Interviewer: What surface does this antibody Fv cover on its target, a TfoX N-terminal domain-containing protein from Hyphomicrobiales?

The target sequence: MDAEGIRELFADILPVRVRRLFGGLGVYDGEMIFALVFKGDIYLKTSPATLEHFVAAGCRPFTYEARSRERALGYWSLPDAALDDTDTLRIWTNLAREAARQKASRLKPRGSRLRPPLP

The starting heavy and light chains: VH: QVQLQQSGPRLVRPSQTLSLTCAISGDSIDSEDHVWSWIRQSPSRGLEWLGRTLAYVSGMNDYAVSVKSRITVNPDTSRNQFTLQLNSVTPEDTALYYCARDWNPLADKIAQPIDYWGQGTLVTVSS VL: QSALTQPASVSGSPGQSITISCTGTSSDIGDDEGVNWYQQHPDKAPKVLLYEVSKRASGVSSRFSGSKSGNTASLTISGLQAEDQADYHCSSETEKRGLVFGGGTKLTVL

In silico complex, binder last:
Amino acid sequence: MDAEGIRELFADILPVRVRRLFGGLGVYDGEMIFALVFKGDIYLKTSPATLEHFVAAGCRPFTYEARSRERALGYWSLPDAALDDTDTLRIWTNLAREAARQKASRLKPRGSRLRPPLP
Amino acid sequence: QVQLQQSGPRLVRPSQTLSLTCAISGDSIDSEDHVWSWIRQSPSRGLEWLGRTLAYVSGMNDYAVSVKSRITVNPDTSRNQFTLQLNSVTPEDTALYYCARDWNPLADKIAQPIDYWGQGTLVTVSS
Amino acid sequence: QSALTQPASVSGSPGQSITISCTGTSSDIGDDEGVNWYQQHPDKAPKVLLYEVSKRASGVSSRFSGSKSGNTASLTISGLQAEDQADYHCSSETEKRGLVFGGGTKLTVL
Repeated sequence: MDAEGIRELFADILPVRVRRLFGGLGVYDGEMIFALVFKGDIYLKTSPATLEHFVAAGCRPFTYEARSRERALGYWSLPDAALDDTDTLRIWTNLAREAARQKASRLKPRGSRLRPPLP
Repeated sequence: QVQLQQSGPRLVRPSQTLSLTCAISGDSIDSEDHVWSWIRQSPSRGLEWLGRTLAYVSGMNDYAVSVKSRITVNPDTSRNQFTLQLNSVTPEDTALYYCARDWNPLADKIAQPIDYWGQGTLVTVSS
Repeated sequence: QSALTQPASVSGSPGQSITISCTGTSSDIGDDEGVNWYQQHPDKAPKVLLYEVSKRASGVSSRFSGSKSGNTASLTISGLQAEDQADYHCSSETEKRGLVFGGGTKLTVL
């Protein structure tokens, strides 16, 4: 699925920004990444608080030739049922956005970088 | 304070491999927040991104199309450094080479700019 | 040729405002693409001024501002000073070609 397809998929849920990363696409809620697309598959950001839902649904972690896949990347597949049902997609998207917000709240200032804008 | 210190030969013969090293201090190459890039600059082409590596994910590299068939960027976690190897060089590869620290777009933080650059290494490709 | 087009040179007098443009295709510098601006003095590495179109890097004067409309980003320097004389580069993280740079603009302060 290309960037235009991704924007269309999420159109009824939120306006997404789509950017290239490492031979795939990153999908953003404003400035916060919540999903990635690799080889046509969509993977959602997870956190310790949300991960159990993905495991219970039989989702798979994003795999790339990684030293520590689960610790390093923290993205798990979108259930196929979500591609055909906007209400299902919204539920899973909101889990990913919650995971993204939880991790972004721990952002700390760096010397030469600027602080993110407050929501 | 983060510093990127470059080393490597400044003269390379045509058809050989250009090899440069970037040593990192003040940060770990295994940082989940950063990717590590090589960029070069010449009068005719200006700044040109060559490639980058995400060191904590083995084999996760992204290379510019113009050099994709000839380039390798390798992290070395034991020495906290990364290397550029550019095979089969020609005089058109003569440039000022920089290593740089860039933001990992997969990280838990919002997008950030390239914030640290090495000092630059002028590499001349000539017989 | 560069993916992003910048004017080769721009000049201004101290105290004036100047603007440097950066234009590309919608796939290189469109609605989703963030744009960075770098300042480079002679014999020095580039230094980030702006990122994500209009955000200033730490320690960068508010005299530097940025905007983007359509496929054109702009860097504006107000209250021009002698130390602003440098090369200026735009960049974009493109969807298809990765990180691309403009050809650079030499700013001369009279």

Designer: It covers an arginine-rich strand, the adjoining hydrophobic pair Leu21 and Phe22, and nearby loops and helices. Every structure and binding outcome here is a computational prediction, not a measurement. Numbering runs sequentially along each chain, without an antibody scheme.

Interviewer: What does methionine in place of light Glu95, in CDR-L3, do?

Designer: Predicted affinity rises, and this design becomes the baseline. The glutamate rests against target Ala3. Methionine instead lies against target Val18, Arg19, Arg20 and Leu25, and its backbone hydrogen-bonds to Arg20. A flexible, nonpolar side chain probably suits these hydrophobic residues and the carbon stems of the arginines.

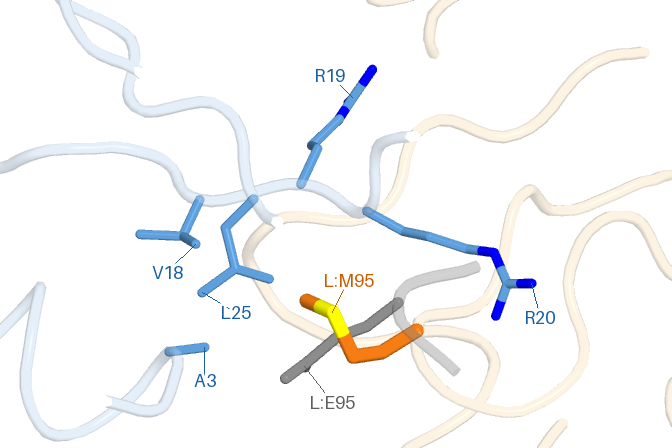
Methionine (orange) in place of light Glu95 (gray), with target Ala3, Val18, Arg19, Arg20 and Leu25 in blue. The close-ups each come from a single predicted structure, whose polar contacts are dashed; the text follows the consensus of the predictions, so the two can differ.

Interviewer: And glycine in place of heavy Pro105, in CDR-H3, with asparagine in place of light Lys55, in CDR-L2?

Designer: The pair is predicted to be tolerated, without gain, so the baseline stays. Glycine gives up proline's packing against target Leu21 and Phe22, and asparagine loses the salt bridge to target Glu31. New heavy-chain contacts with target Ser68 and Arg71 may compensate.

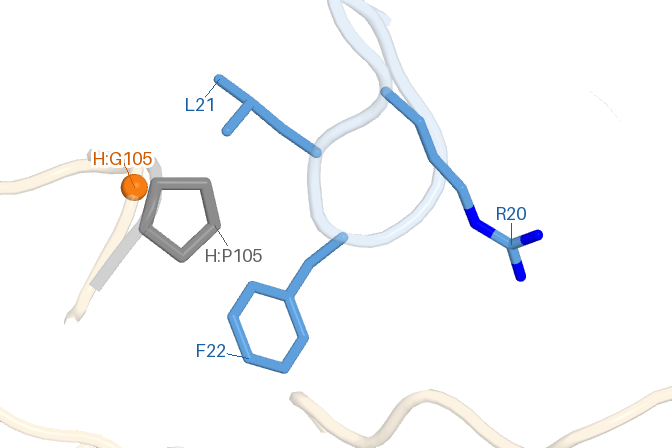
Glycine in place of heavy Pro105, beside target Arg20, Leu21 and Phe22.

Interviewer: What about tryptophan in place of light Glu52, in CDR-L2?

Designer: That is expected to reduce affinity and is dropped. Glutamate forms salt bridges with target Arg17 and Arg19, whereas tryptophan only leans on Arg19. Beside this basic strand, a neutral ring seems a poor substitute for negative charge.

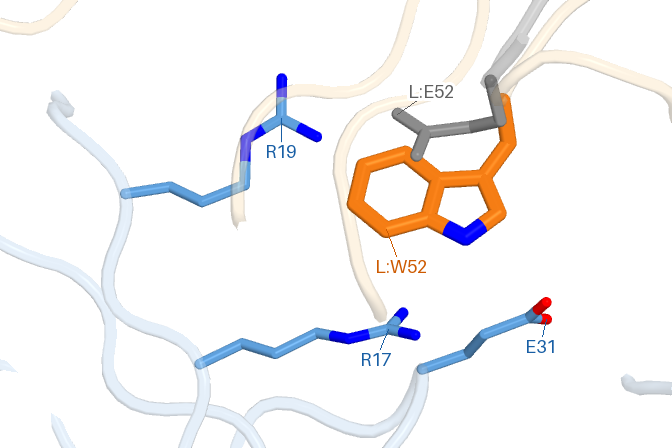
Tryptophan in place of light Glu52, with target Arg17, Arg19 and Glu31.

Interviewer: How about isoleucine in place of heavy Met60, in CDR-H2, with tryptophan in place of light Lys96, in CDR-L3?

Designer: The design ranks worse, and neither change is kept. Isoleucine still meets target Phe22, as methionine does. Lysine grazes target Arg20, while tryptophan finds no lasting partner. The salt bridge from heavy Asp30 to target Arg67 also disappears, but the cost cannot be assigned to either change alone.

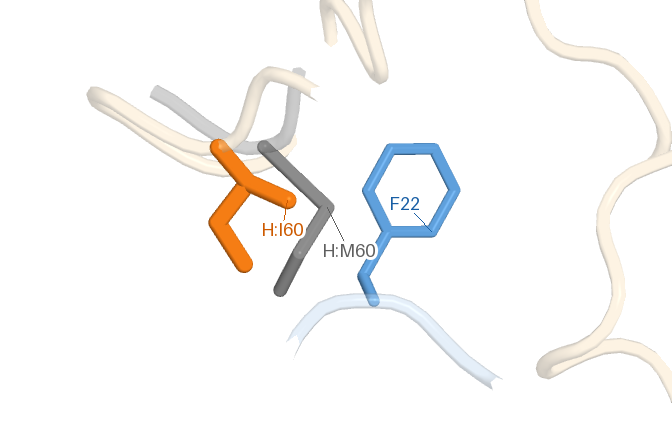
Isoleucine in place of heavy Met60, beside target Phe22.

Interviewer: What happens with serine in place of light Thr94, in CDR-L3?

Designer: It is predicted to be advantageous and joins the baseline. Both residues only brush target Arg20. Elsewhere, heavy Tyr56 settles against target Arg71, while light Met95 loses its backbone hydrogen bond to target Arg20. These contacts do not clearly explain why removing a methyl group helps.

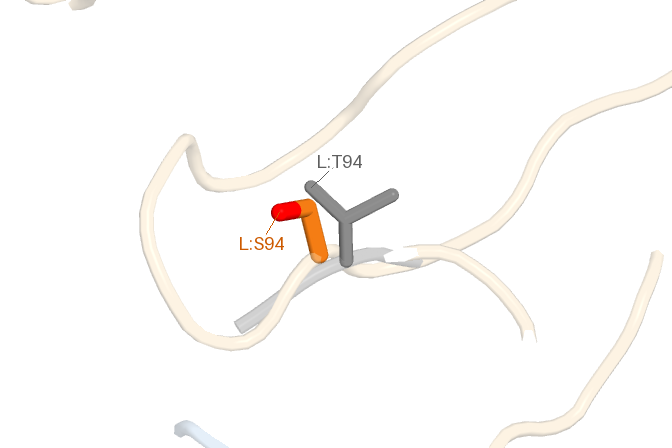
Serine in place of light Thr94, with no target residue near enough to draw.

Interviewer: And valine in place of heavy Tyr56, in CDR-H2?

Designer: Predicted affinity is about unchanged, so tyrosine stays. Its packing against target Arg71 gives way to faint contact with target Ala66 and Arg67. In this baseline, that packing appears to contribute little.

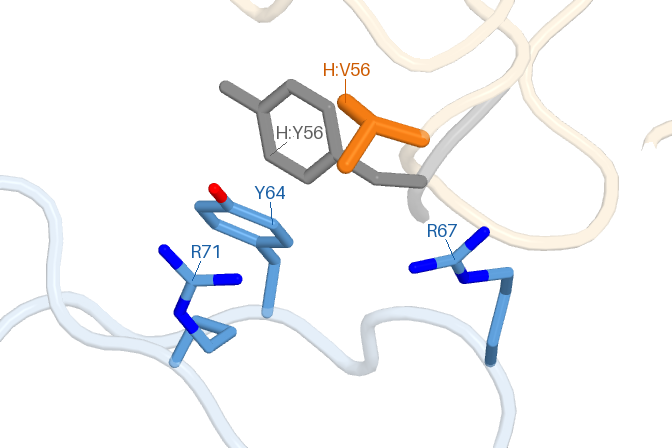
Valine in place of heavy Tyr56, with target Tyr64, Arg67 and Arg71.

Interviewer: Next door, what about lysine in place of heavy Val57?

Designer: It ranks level with the baseline and is not adopted. Valine sits against target Tyr64, while the longer lysine lies along target Arg71, apparently an even trade.

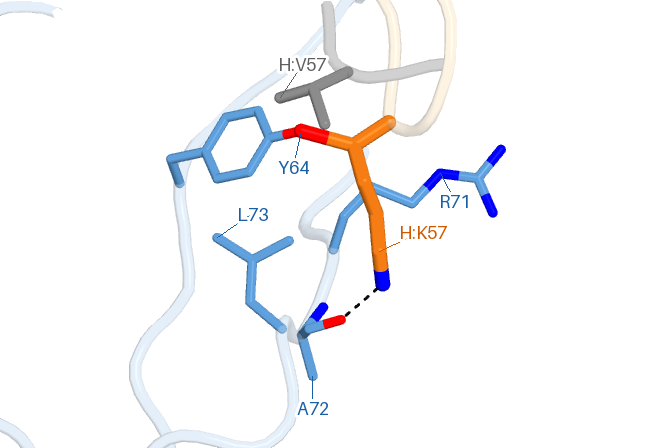
Lysine in place of heavy Val57, with the old binder overlaid on the new pose, near target Tyr64, Arg71, Ala72 and Leu73.

Interviewer: What comes of tyrosine in place of light Gly98, in CDR-L3?

Designer: Predicted affinity falls, so glycine remains. Tyrosine presses against target Arg20, which glycine hardly reaches. Heavy Asp62 loses its salt bridge to that arginine, and light Met95 loses packing against target Arg20 and Leu25, though it regains its backbone hydrogen bond. The bulky ring may be displacing more useful partners.

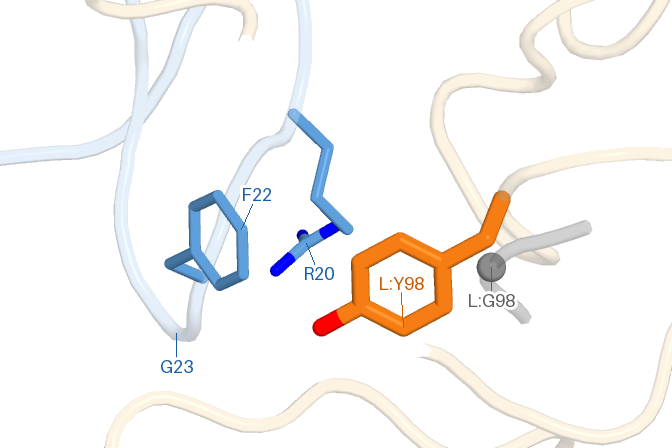
Tyrosine in place of light Gly98, with target Arg20, Phe22 and Gly23.

Interviewer: And proline in place of heavy Ser58, in CDR-H2, with glutamine in place of light Glu33, in CDR-L1?

Designer: Together they are expected to enhance affinity, and both enter the baseline. Serine only skims target Ala66 and Arg67, whereas proline nestles against target Arg67 and Ser68. Glutamine, like glutamate, stays at the fringe of target Val18 and Arg19. Heavy Tyr56 gains hydrogen bonds from its backbone to target Arg71 and to the backbone of target Ala72, and the backbone of heavy Leu106 bonds to target Tyr75. Proline restricts backbone motion and may steady the loop, although neither change is assessed alone.

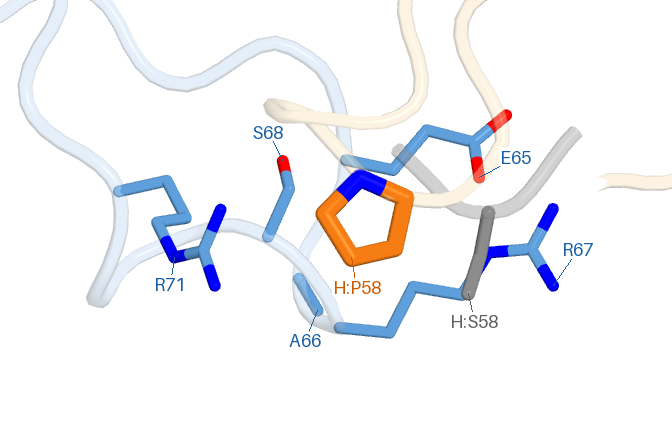
Proline in place of heavy Ser58, with target Glu65, Ala66, Arg67, Ser68 and Arg71.

Interviewer: What about isoleucine in place of heavy Arg52, in CDR-H2, with tyrosine in place of light Met95?

Designer: The ranking hardly moves, and the baseline stands. Isoleucine keeps the contact with target Phe22 and removes a positive charge near target Arg20. Tyrosine retains methionine's packing against target Val18 and Arg19, adds Ala3 and Leu25, and forms hydrogen bonds with target Arg7, Val18 and Arg20. However, heavy Tyr56 and Val57 lose some of their contacts, which may offset those gains.

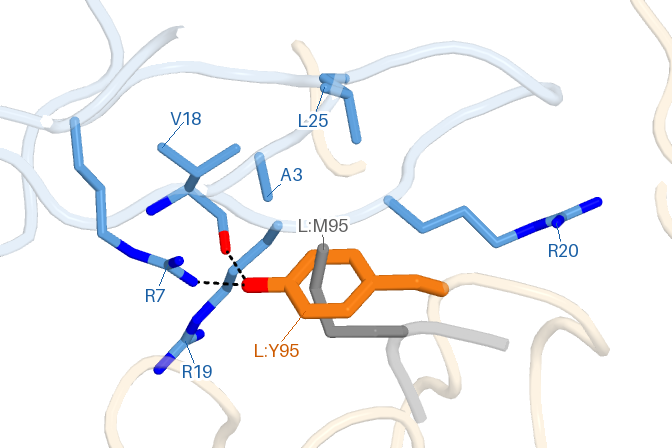
Tyrosine in place of light Met95, with target Ala3, Arg7, Val18, Arg19, Arg20 and Leu25.

Interviewer: How does phenylalanine in place of heavy Leu106, in CDR-H3, fare?

Designer: It is predicted to be tolerated but no better, so leucine stays. Both touch target Leu21 and Leu36 and hydrogen-bond through their backbone to target Tyr75. The ring exchanges packing against Tyr75 for target Phe22 and Leu73, suggesting that this hydrophobic patch accepts either shape.

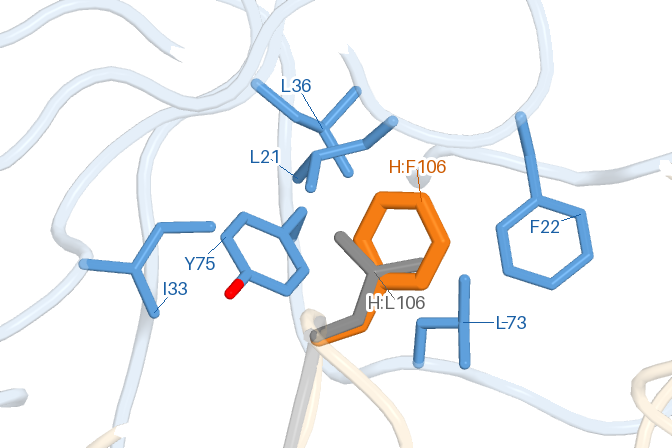
Phenylalanine in place of heavy Leu106, among target Leu21, Phe22, Ile33, Leu36, Leu73 and Tyr75.

Interviewer: And valine in place of heavy Tyr56, on the current baseline?

Designer: Here it is predicted to be damaging and is left out. Tyrosine now lies against target Arg71 and Leu73 and hydrogen-bonds with Arg71 and Ala72, while valine merely grazes target Tyr64 and Ala66. The salt bridge from heavy Asp30 to target Arg71 goes too. A change that is neutral on the earlier baseline probably costs more here because tyrosine has more to lose.

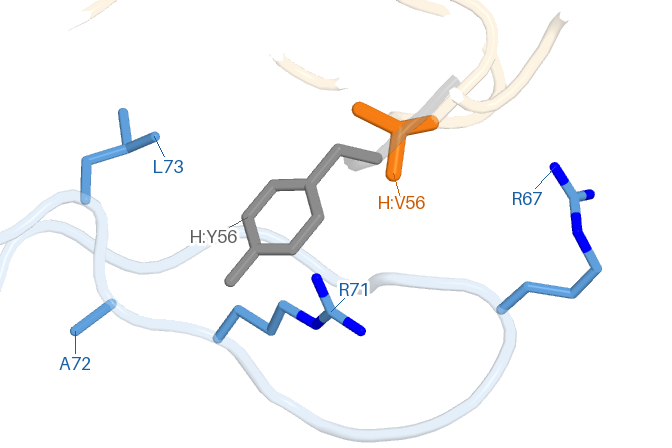
Valine in place of heavy Tyr56, with target Arg67, Arg71, Ala72 and Leu73.

Interviewer: What does tryptophan in place of heavy Val57 do?

Designer: Predicted affinity holds roughly steady, and valine is retained. Tryptophan keeps valine's contacts with target Tyr64 and Leu73 and also reaches target Phe62. Neighbouring heavy Tyr56 loses its hold on target Arg71, possibly cancelling the benefit of the larger surface.

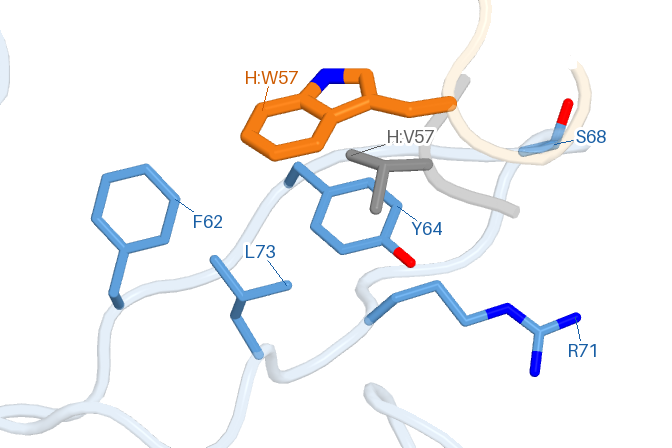
Tryptophan in place of heavy Val57, with target Phe62, Tyr64, Ser68, Arg71 and Leu73.

Interviewer: And valine in place of heavy Trp103, in CDR-H3?

Designer: The design ranks about the same and is not carried forward. Neither side chain makes lasting contact with the target, which may be why size matters little.

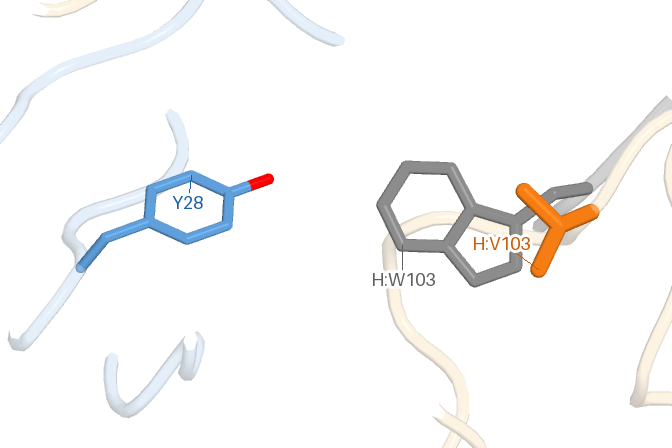
Valine in place of heavy Trp103, with target Tyr28.

Interviewer: What about arginine in place of heavy Tyr56, with glycine in place of light Lys96?

Designer: This pair is expected to reduce affinity, so the baseline holds. Arginine loses tyrosine's packing and hydrogen bonds and puts a positive charge beside target Arg71. Glycine gives up lysine's slight contact with target Arg20, and the binder shifts on the target. Losing tyrosine is a plausible cause, as with valine on this baseline, and repulsion may add to it, but the glycine could also contribute.

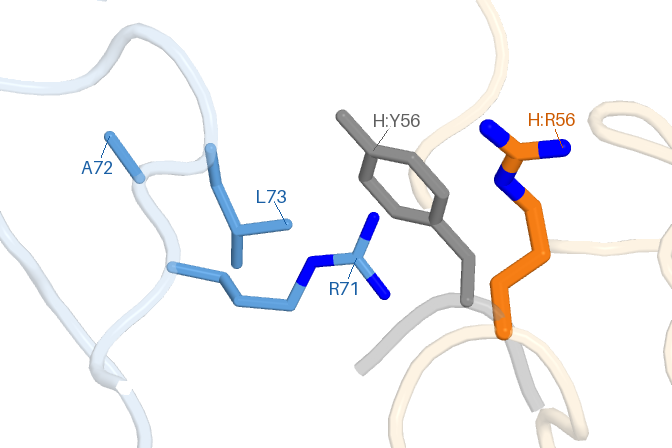
Arginine in place of heavy Tyr56, with target Arg71, Ala72 and Leu73.

Interviewer: Which design ranks best overall?

Designer: The one combining heavy Pro58 with light Gln33, Ser94 and Met95. It ranks far better than the start, and its interface is predicted with confidence.

Its sequence: VH: QVQLQQSGPRLVRPSQTLSLTCAISGDSIDSEDHVWSWIRQSPSRGLEWLGRTLAYVPGMNDYAVSVKSRITVNPDTSRNQFTLQLNSVTPEDTALYYCARDWNPLADKIAQPIDYWGQGTLVTVSS VL: QSALTQPASVSGSPGQSITISCTGTSSDIGDDQGVNWYQQHPDKAPKVLLYEVSKRASGVSSRFSGSKSGNTASLTISGLQAEDQADYHCSSESMKRGLVFGGGTKLTVL

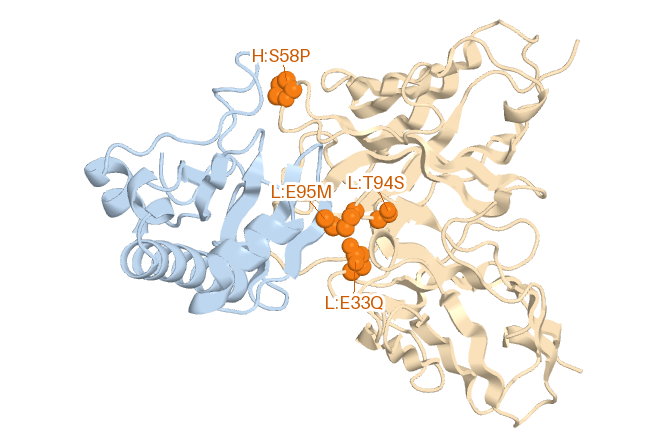
The whole final complex, with the target pale blue, the binder pale orange and side chains that differ from the start as orange spheres.

Interviewer: So what does this target want from a binder?

Designer: The predictions favor a hydrophobic centre with charged partners around it. Heavy Val35, Leu54, Met60 and Leu106 cover target Leu21 and Phe22, with phenylalanine serving equally at heavy 106. Acidic light Asp32, light Glu52 and heavy Asp62 pair with target Arg7, Arg19 and Arg20, respectively. At light 95, however, methionine is favored over an acid, apparently for its packing along the strand.

Against the target loop around Arg71, the predictions favor tyrosine at heavy 56 and proline at heavy 58, the latter assessed only alongside light Gln33. Serine is preferred at light 94 for unclear reasons, while heavy 57 and 103 tolerate quite different side chains. The predictions argue against trading light Glu52 for a neutral ring, crowding target Arg20 from light 98, or replacing heavy Tyr56 once its hydrogen bonds are in place.